Researcher: The target is a heme-binding protein from Gammaproteobacteria.

Target sequence: MGDNWSRKMKKSLKGILVSLGLVSAMQVQGGELPLDMALEAARAALAACQKDGYKVTVAVLDFHGETKVLLKDDGSTIHTKDTAYRKAYTLVTLGPIFNLDTSSAAQKMLSGKPSEPGFLTIPNVAPLPGAVAIRKSGELVGAVGVGGAPGGAKDEACAEQGVAAVKAKLNK

Starting binder: EKQKYLELAEKITEAADKKGNIKLAQRYSDLYEELAIAPDPDSTQVIIDLIERALASDSAEVKRALKN

Computed backbone of the complex, before any changes:
């Protein structure tokens, strides 16, 4: 009687631990943005803006909000260094919460709302057009942010080219 | 008042870019973004004053960009 009950408890415990282990492996898999991919995305975004004659800063952040790559073009302003980072940071922080793919979507969500002033006080948040999320198998792993083009929509178009350059490699 | 200057900076940015004056376009784009993320009324007023000073300095160039 006790022997049979103990064996059923052990099988149940092993099943739970296996399930927890699989969940942990999935979390680790979904959280990585390789440096080589971040660099390729940054270079492609910069090149897209340079093709149009724009002097920009490009920042690529991982899902931790840490800068993986920062490229500041010659002649871009010091303000674009800050805004490129903050546009990408807005996506890696607010994107998972509100299911956002672009910082223009973040701006649209917040613009004219009573909560907008409060969001503008959050350190490193700038809900302005110019950043695009990097996704691997549907999971946000980082973002490309661009500052300094004439209008945030143009910044964001450059960021889109950066993400496009690595999308296939990340999802093979 | 904040909204008025956001719209003006955006208009100048677009017009200057369309006419190939990239430096003027980037200047007013930077001013737009600084104003848009200003977190309080004091910061907002500082950026508005900077926009007014820029407009005074750039007046001929801005007129040229906005001319149809």
């Amino acid at each position: 009687m006790g022997d049979n009950w103990s064996r059923k408890m052990k099988k149940s415990l092993k099943g739970i631990l296996v399930s927890l282990g699989l969940v942990s492996a999935m979390q680790v898999q979904g959280g990585e943005l390789p440096l080589d991919m971040a660099l390729e995305a940054a270079r492609a975004a910069l090149a897209a803006c340079q093709k149009d004659g724009y002097k920009v800063t490009v920042a690529v952040l991982d899902f931790h909000g840490e800068t993986k790559v920062l490229l500041k073009d010659d002649g871009s302003t010091i303000h674009t260094k800050d805004t490129a980072y903050r546009k990408a940071y807005t996506l890696v922080t607010l994107g998972p919460i509100f299911n956002l793919d672009t910082s223009s979507a973040a701006q649209k969500m917040l613009s004219g709302k009573p909560s907008e002033p409060g969001f503008l006080t959050i350190p490193n948040v700038a809900p302005l057009p110019g950043a695009v999320a990097i996704r691997k198998s549907g999971e946000l792993v980082g973002a490309v942010g661009v500052g300094g083009a004439p209008g945030g929509a143009k910044d964001e178009a450059c960021a889109e080219q950066g993400v496009a350059a690595v999308k296939a490699k990340l999802n093979k | 008042e904040k909204q008025k200057y956001l719209e003006l900076a955006e208009k100048i940015t677009e017009a200057a870019d369309k006419k190939g004056n990239i430096k003027l376009a980037q200047r007013y784009s930077d001013l737009y973004e600084e104003l848009a993320i200003a977190p309080d009324p004091d910061s907002t007023q500082v950026i508005i004053d900077l926009i007014e000073r820029a407009l005074a300095s750039d007046s001929a160039e801005v007129k040229r960009a906005l001319k149809n």

Modeller: Every structure and binding outcome here is computed rather than measured.

Researcher: What happens on changing the binder's aspartate 17 to tyrosine in helix 1 and alanine 36 to arginine in helix 2?

Modeller: That candidate ranks far lower. Tyr17 lies against target Tyr54 and Pro150, and Arg36 reaches target Gln107 and Leu128. However, Asp17's salt bridge to target Lys154 disappears, as do hydrogen bonds from binder Gln26 and Ser29 to the backbone of target Lys55 and Ala149. These losses may outweigh the gains.

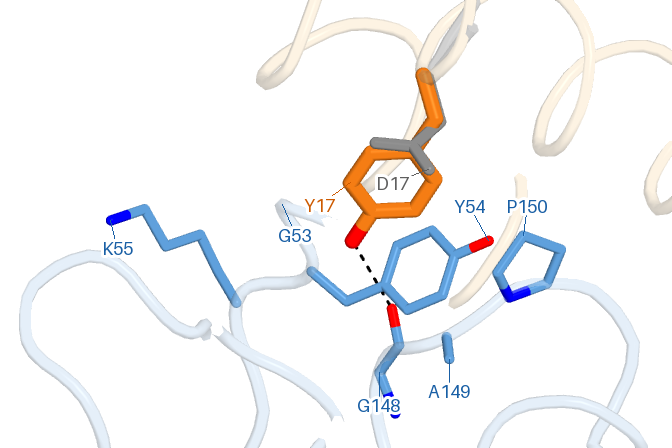
Aspartate 17 to tyrosine near target Tyr54 and Pro150, with the old binder overlaid on the new pose: old side chain gray, new orange, target residues blue. Dashes in these pictures mark polar contacts in a single prediction; the description keeps to bonds found in a majority of the models.

Researcher: And aspartate 30 to threonine with alanine 36 to methionine, both in helix 2?

Modeller: The modelled interface deteriorates. Met36 meets target Gln107 and Leu128, while Thr30 rests against target His79 but lacks aspartate's hydrogen bond to target Thr77. Extra packing apparently cannot replace that polar link.

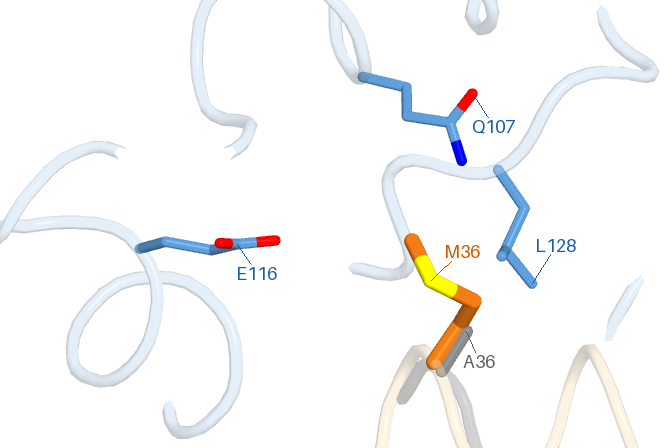
Alanine 36 to methionine beside target Gln107 and Leu128.

Researcher: What about arginine 27 to lysine, in the same helix?

Modeller: The ranking is essentially unchanged, so the starting design remains the baseline. Both side chains are positive, and neither engages the target consistently.

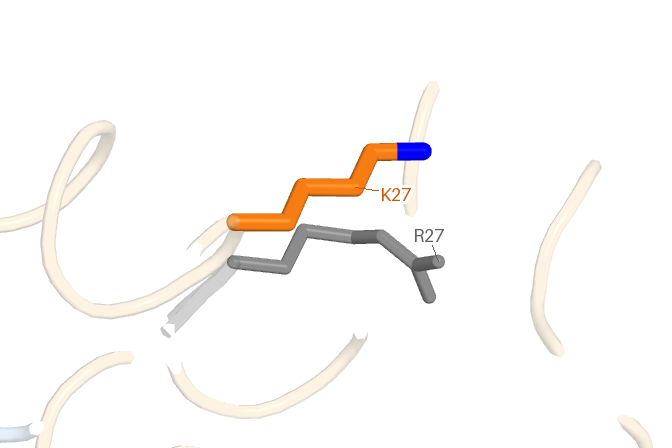
Arginine 27 to lysine, with no target residue near enough to draw.

Researcher: How does serine 29 to tyrosine, also in helix 2, fare?

Modeller: It ranks higher and becomes the baseline. Serine hydrogen-bonds to the backbone of target Ala149 and Gly151. Tyrosine instead covers target Pro150, Gly151 and Gly152 and hydrogen-bonds to Gly152's backbone. Glycines leave the main chain exposed, which plausibly suits a flat ring with a polar tip.

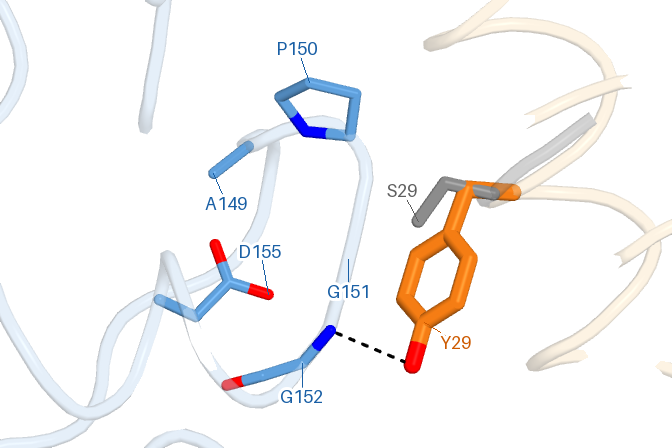
Serine 29 to tyrosine beside target Pro150, Gly151 and Gly152.

Researcher: What of glutamate 33 to arginine in helix 2, with alanine 38 to arginine in the following loop?

Modeller: The candidate ranks far lower, with no reliable placement on the target. In the baseline, Glu33 forms a salt bridge with target Lys87 and a hydrogen bond with target His79, while Ala38 only grazes target Leu120. Reversing the charge beside Lys87 is a plausible cause.

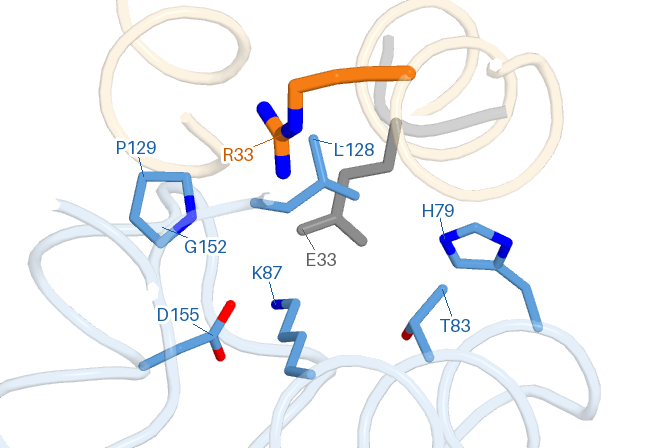
Glutamate 33 to arginine, overlaid on the baseline pose near target His79 and Lys87.

Researcher: And glutamine 26 to serine in helix 2, with proline 39 to asparagine in the loop?

Modeller: This pair ranks lower. Position 26 switches its hydrogen bond from the backbone of target Lys55 to that of Gly148. Asn39 bonds to target Leu120's backbone, but proline's packing against Leu120 and Thr121 goes. Helix 1 also loses its packing against target Pro150, suggesting a looser fit.

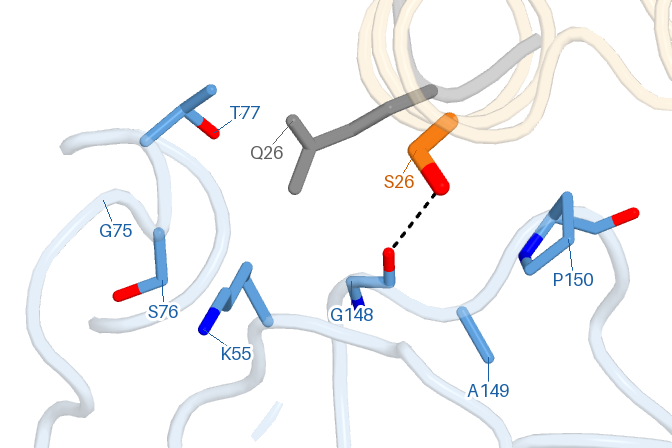
Glutamine 26 to serine near target Lys55, Thr77 and Gly148.

Researcher: Within helix 2, what about alanine 25 to aspartate and glutamate 33 to phenylalanine?

Modeller: The modelled interface deteriorates sharply, and the binder's position becomes uncertain. Phenylalanine cannot form the salt bridge to target Lys87, and aspartate puts a charge where alanine just brushes target Pro150. Either could be responsible.

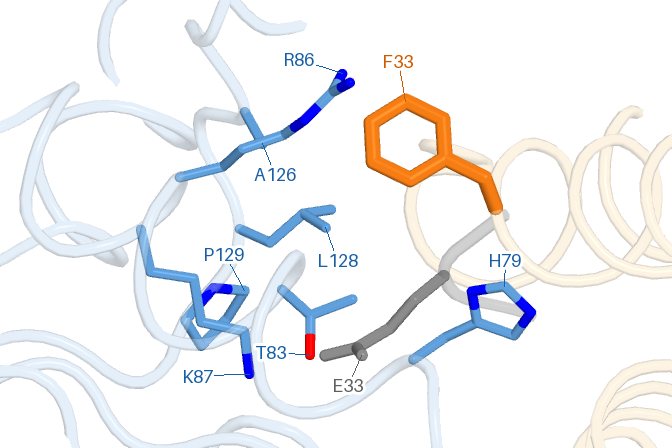
Glutamate 33 to phenylalanine near target Lys87 and Leu128.

Researcher: Suppose the changes are glutamate 33 to aspartate and alanine 36 to valine?

Modeller: That ranks far lower, without a dependable pose. Aspartate keeps the charge but is one carbon shorter, so reach toward target Lys87 may matter. Valine, which favors helices less than alanine, could also contribute.

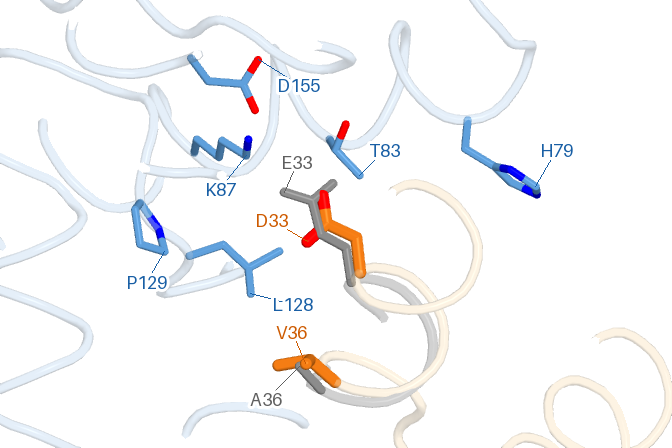
Glutamate 33 to aspartate and alanine 36 to valine, with target Lys87 and Leu128.

Researcher: How about alanine 36 to isoleucine and isoleucine 37 to tyrosine, at the end of helix 2?

Modeller: The candidate ranks far lower, and its docking is unresolved. The baseline's Ile37 nestles against target Ala126 and Leu128, so two enlarged neighbors might overcrowd that hydrophobic patch.

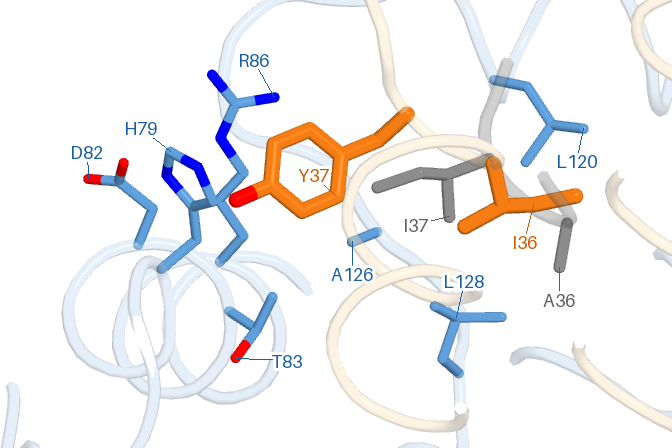
Alanine 36 to isoleucine and isoleucine 37 to tyrosine near target Ala126 and Leu128.

Researcher: What follows from tyrosine 29 to phenylalanine with glutamate 34 to aspartate, along that helix?

Modeller: The modelled interface deteriorates. Phe29 preserves the ring packing but, lacking a hydroxyl, loses the hydrogen bond to target Gly152. The shorter Asp34 still bonds to target His79 but no longer packs against it, and binder Glu33 loses its bond to that histidine. Both changes may carry a cost.

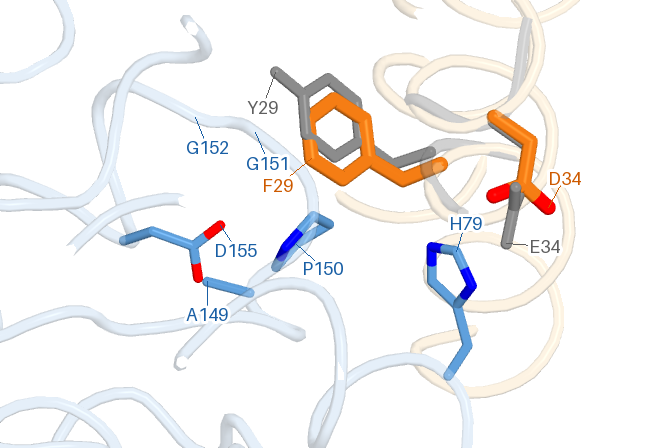
Tyrosine 29 to phenylalanine and glutamate 34 to aspartate, with target His79 and Gly152.

Researcher: And alanine 36 to isoleucine with proline 39 to serine?

Modeller: It ranks lower. Ile36 contacts target Leu128, while Ser39 keeps target Thr121 but gives up Leu120. Despite added packing elsewhere, hydrogen bonds vanish from binder Asp30 to target Thr77 and from binder Glu33 and Glu34 to target His79, which may explain the drop.

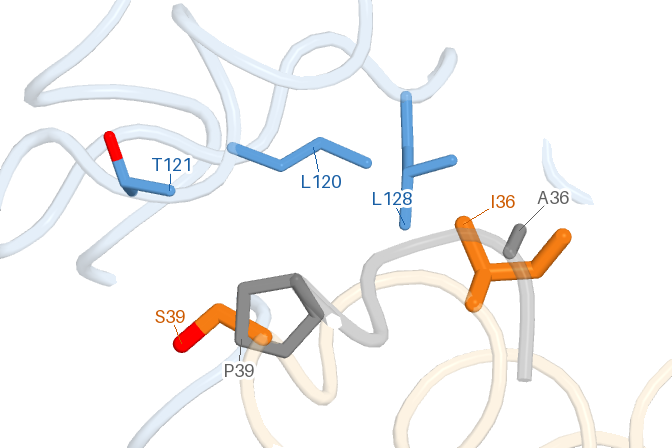
Alanine 36 to isoleucine and proline 39 to serine near target Leu120, Thr121 and Leu128.

Researcher: What about alanine 25 to phenylalanine with alanine 36 to aspartate?

Modeller: The modelled interface deteriorates badly, leaving no trustworthy pose. Both alanines only skim the target. A ring might crowd the target's Pro150 loop, and a carboxylate may be poorly tolerated beside its Leu120 and Leu128.

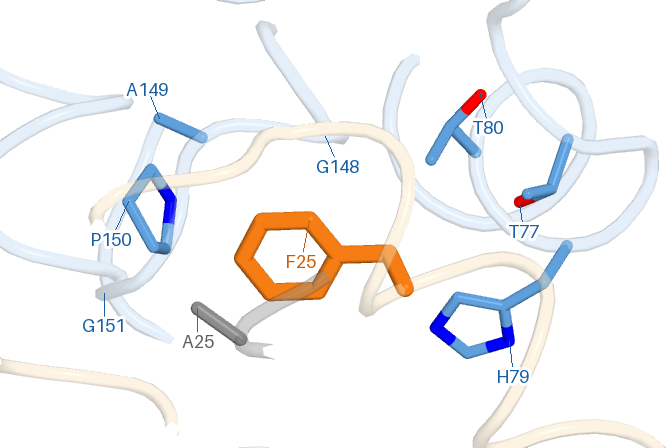
Alanine 25 to phenylalanine, overlaid on the baseline pose near target Ala149 and Pro150.

Researcher: And aspartate 30 to glutamine with glutamate 33 to methionine?

Modeller: This candidate ranks far lower and cannot be placed with confidence. It removes both the carboxylate that bonds to target Thr77 and the one paired with target Lys87. Methionine offers length without charge, which may be insufficient there.

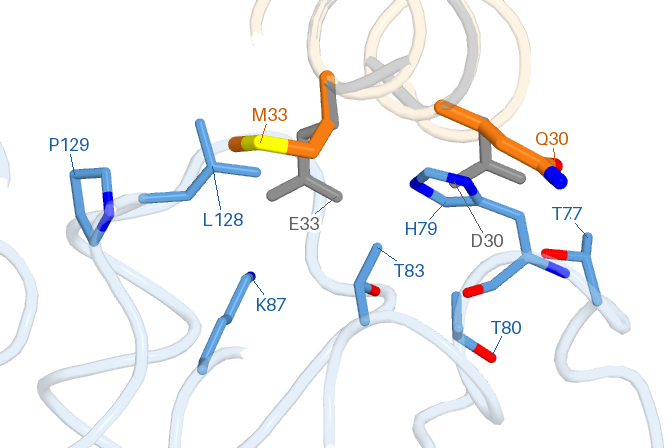
Aspartate 30 to glutamine and glutamate 33 to methionine, overlaid on the baseline pose near target Thr77 and Lys87.

Researcher: How does glutamate 34 to methionine fare with leucine 50 to glutamate, in helix 3?

Modeller: The modelled interface improves, and both changes join Tyr29 in the baseline. Met34 gives up a hydrogen bond to target His79 but lies against both His79 and Thr83. Leu50 has no consistent contact, whereas Glu50 touches and hydrogen-bonds to His79. It seems to take over the polar role from binder Glu34 and Glu33, whose His79 bond also goes, though neither change is tested alone.

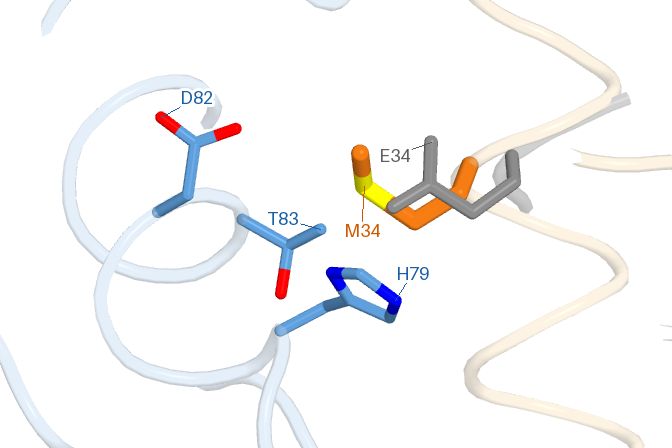
Glutamate 34 to methionine beside target His79, Asp82 and Thr83.

Researcher: What of aspartate 17 to glutamate with aspartate 30 to glutamine?

Modeller: Together they rank lower. Glu17 keeps the salt bridge to target Lys154 and adds contact with Pro150. Gln30 rests against target Thr80 and Gly148, abandoning aspartate's hydrogen bonds to Thr77 and the His79 backbone. That loss looks the likelier cause.

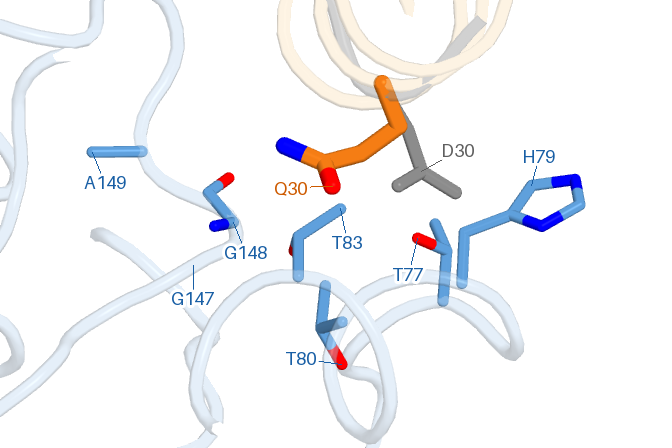
Aspartate 30 to glutamine near target Thr77, His79, Thr80 and Gly148.

Researcher: And aspartate 17 to glutamate with arginine 27 to lysine?

Modeller: This candidate ranks higher, and both changes are kept. The longer Glu17 retains the bridge to target Lys154 while touching Pro150 and hydrogen-bonding to Tyr54. Lys27, like arginine, scarcely reaches target Thr77. Since that change alone makes little difference in the starting design, Glu17 probably supplies the gain.

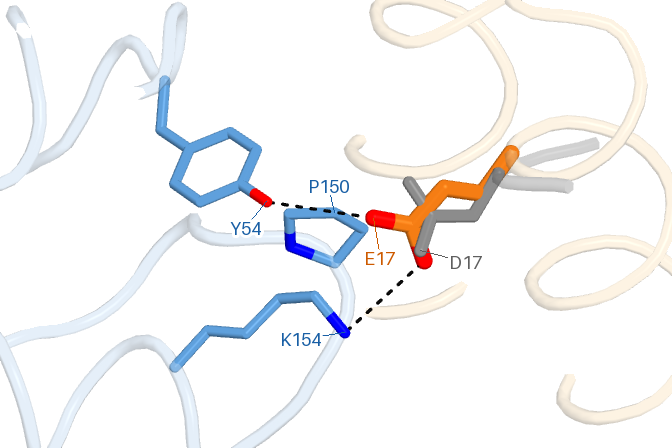
Aspartate 17 to glutamate beside target Tyr54, Pro150 and Lys154.

Researcher: Which design is best overall?

Modeller: The one carrying Glu17, Lys27, Tyr29, Met34 and Glu50. It ranks far higher than the start, and its interface is confidently predicted.

Final binder: EKQKYLELAEKITEAAEKKGNIKLAQKYYDLYEMLAIAPDPDSTQVIIDEIERALASDSAEVKRALKN

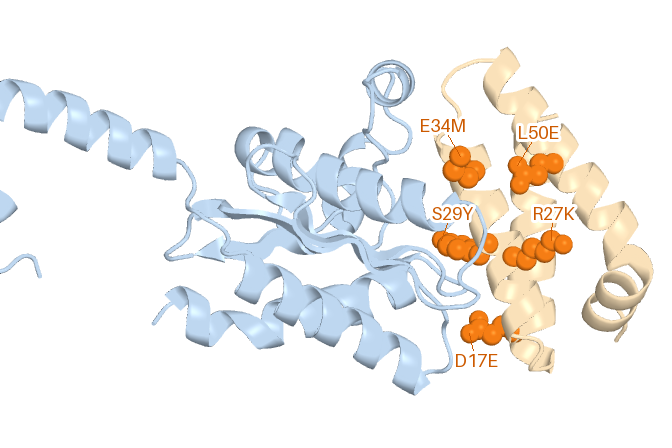
The final complex, with the target pale blue, the binder pale orange and the changed side chains as orange spheres.

Researcher: What does this target want from a binder?

Modeller: The predictions favor acids of the right reach: glutamate at 17 for target Lys154 and Tyr54, aspartate at 30 for target Thr77 and the nearby backbone, and glutamate at 33 for target Lys87. They favor tyrosine at 29 across target Pro150 to Gly152, and methionine at 34 together with glutamate at 50 around target His79. Binder Gln26 supplies a hydrogen bond to the target's backbone, while Ile37 and Pro39 cover the hydrophobic surface around target Leu128 and Leu120.

They discourage removing, reversing or shortening the acid at 33, replacing Asp30, and adding bulk or charge at Ala25 or Ala36. Those cautions all come from paired changes, so blame on any one residue remains an inference.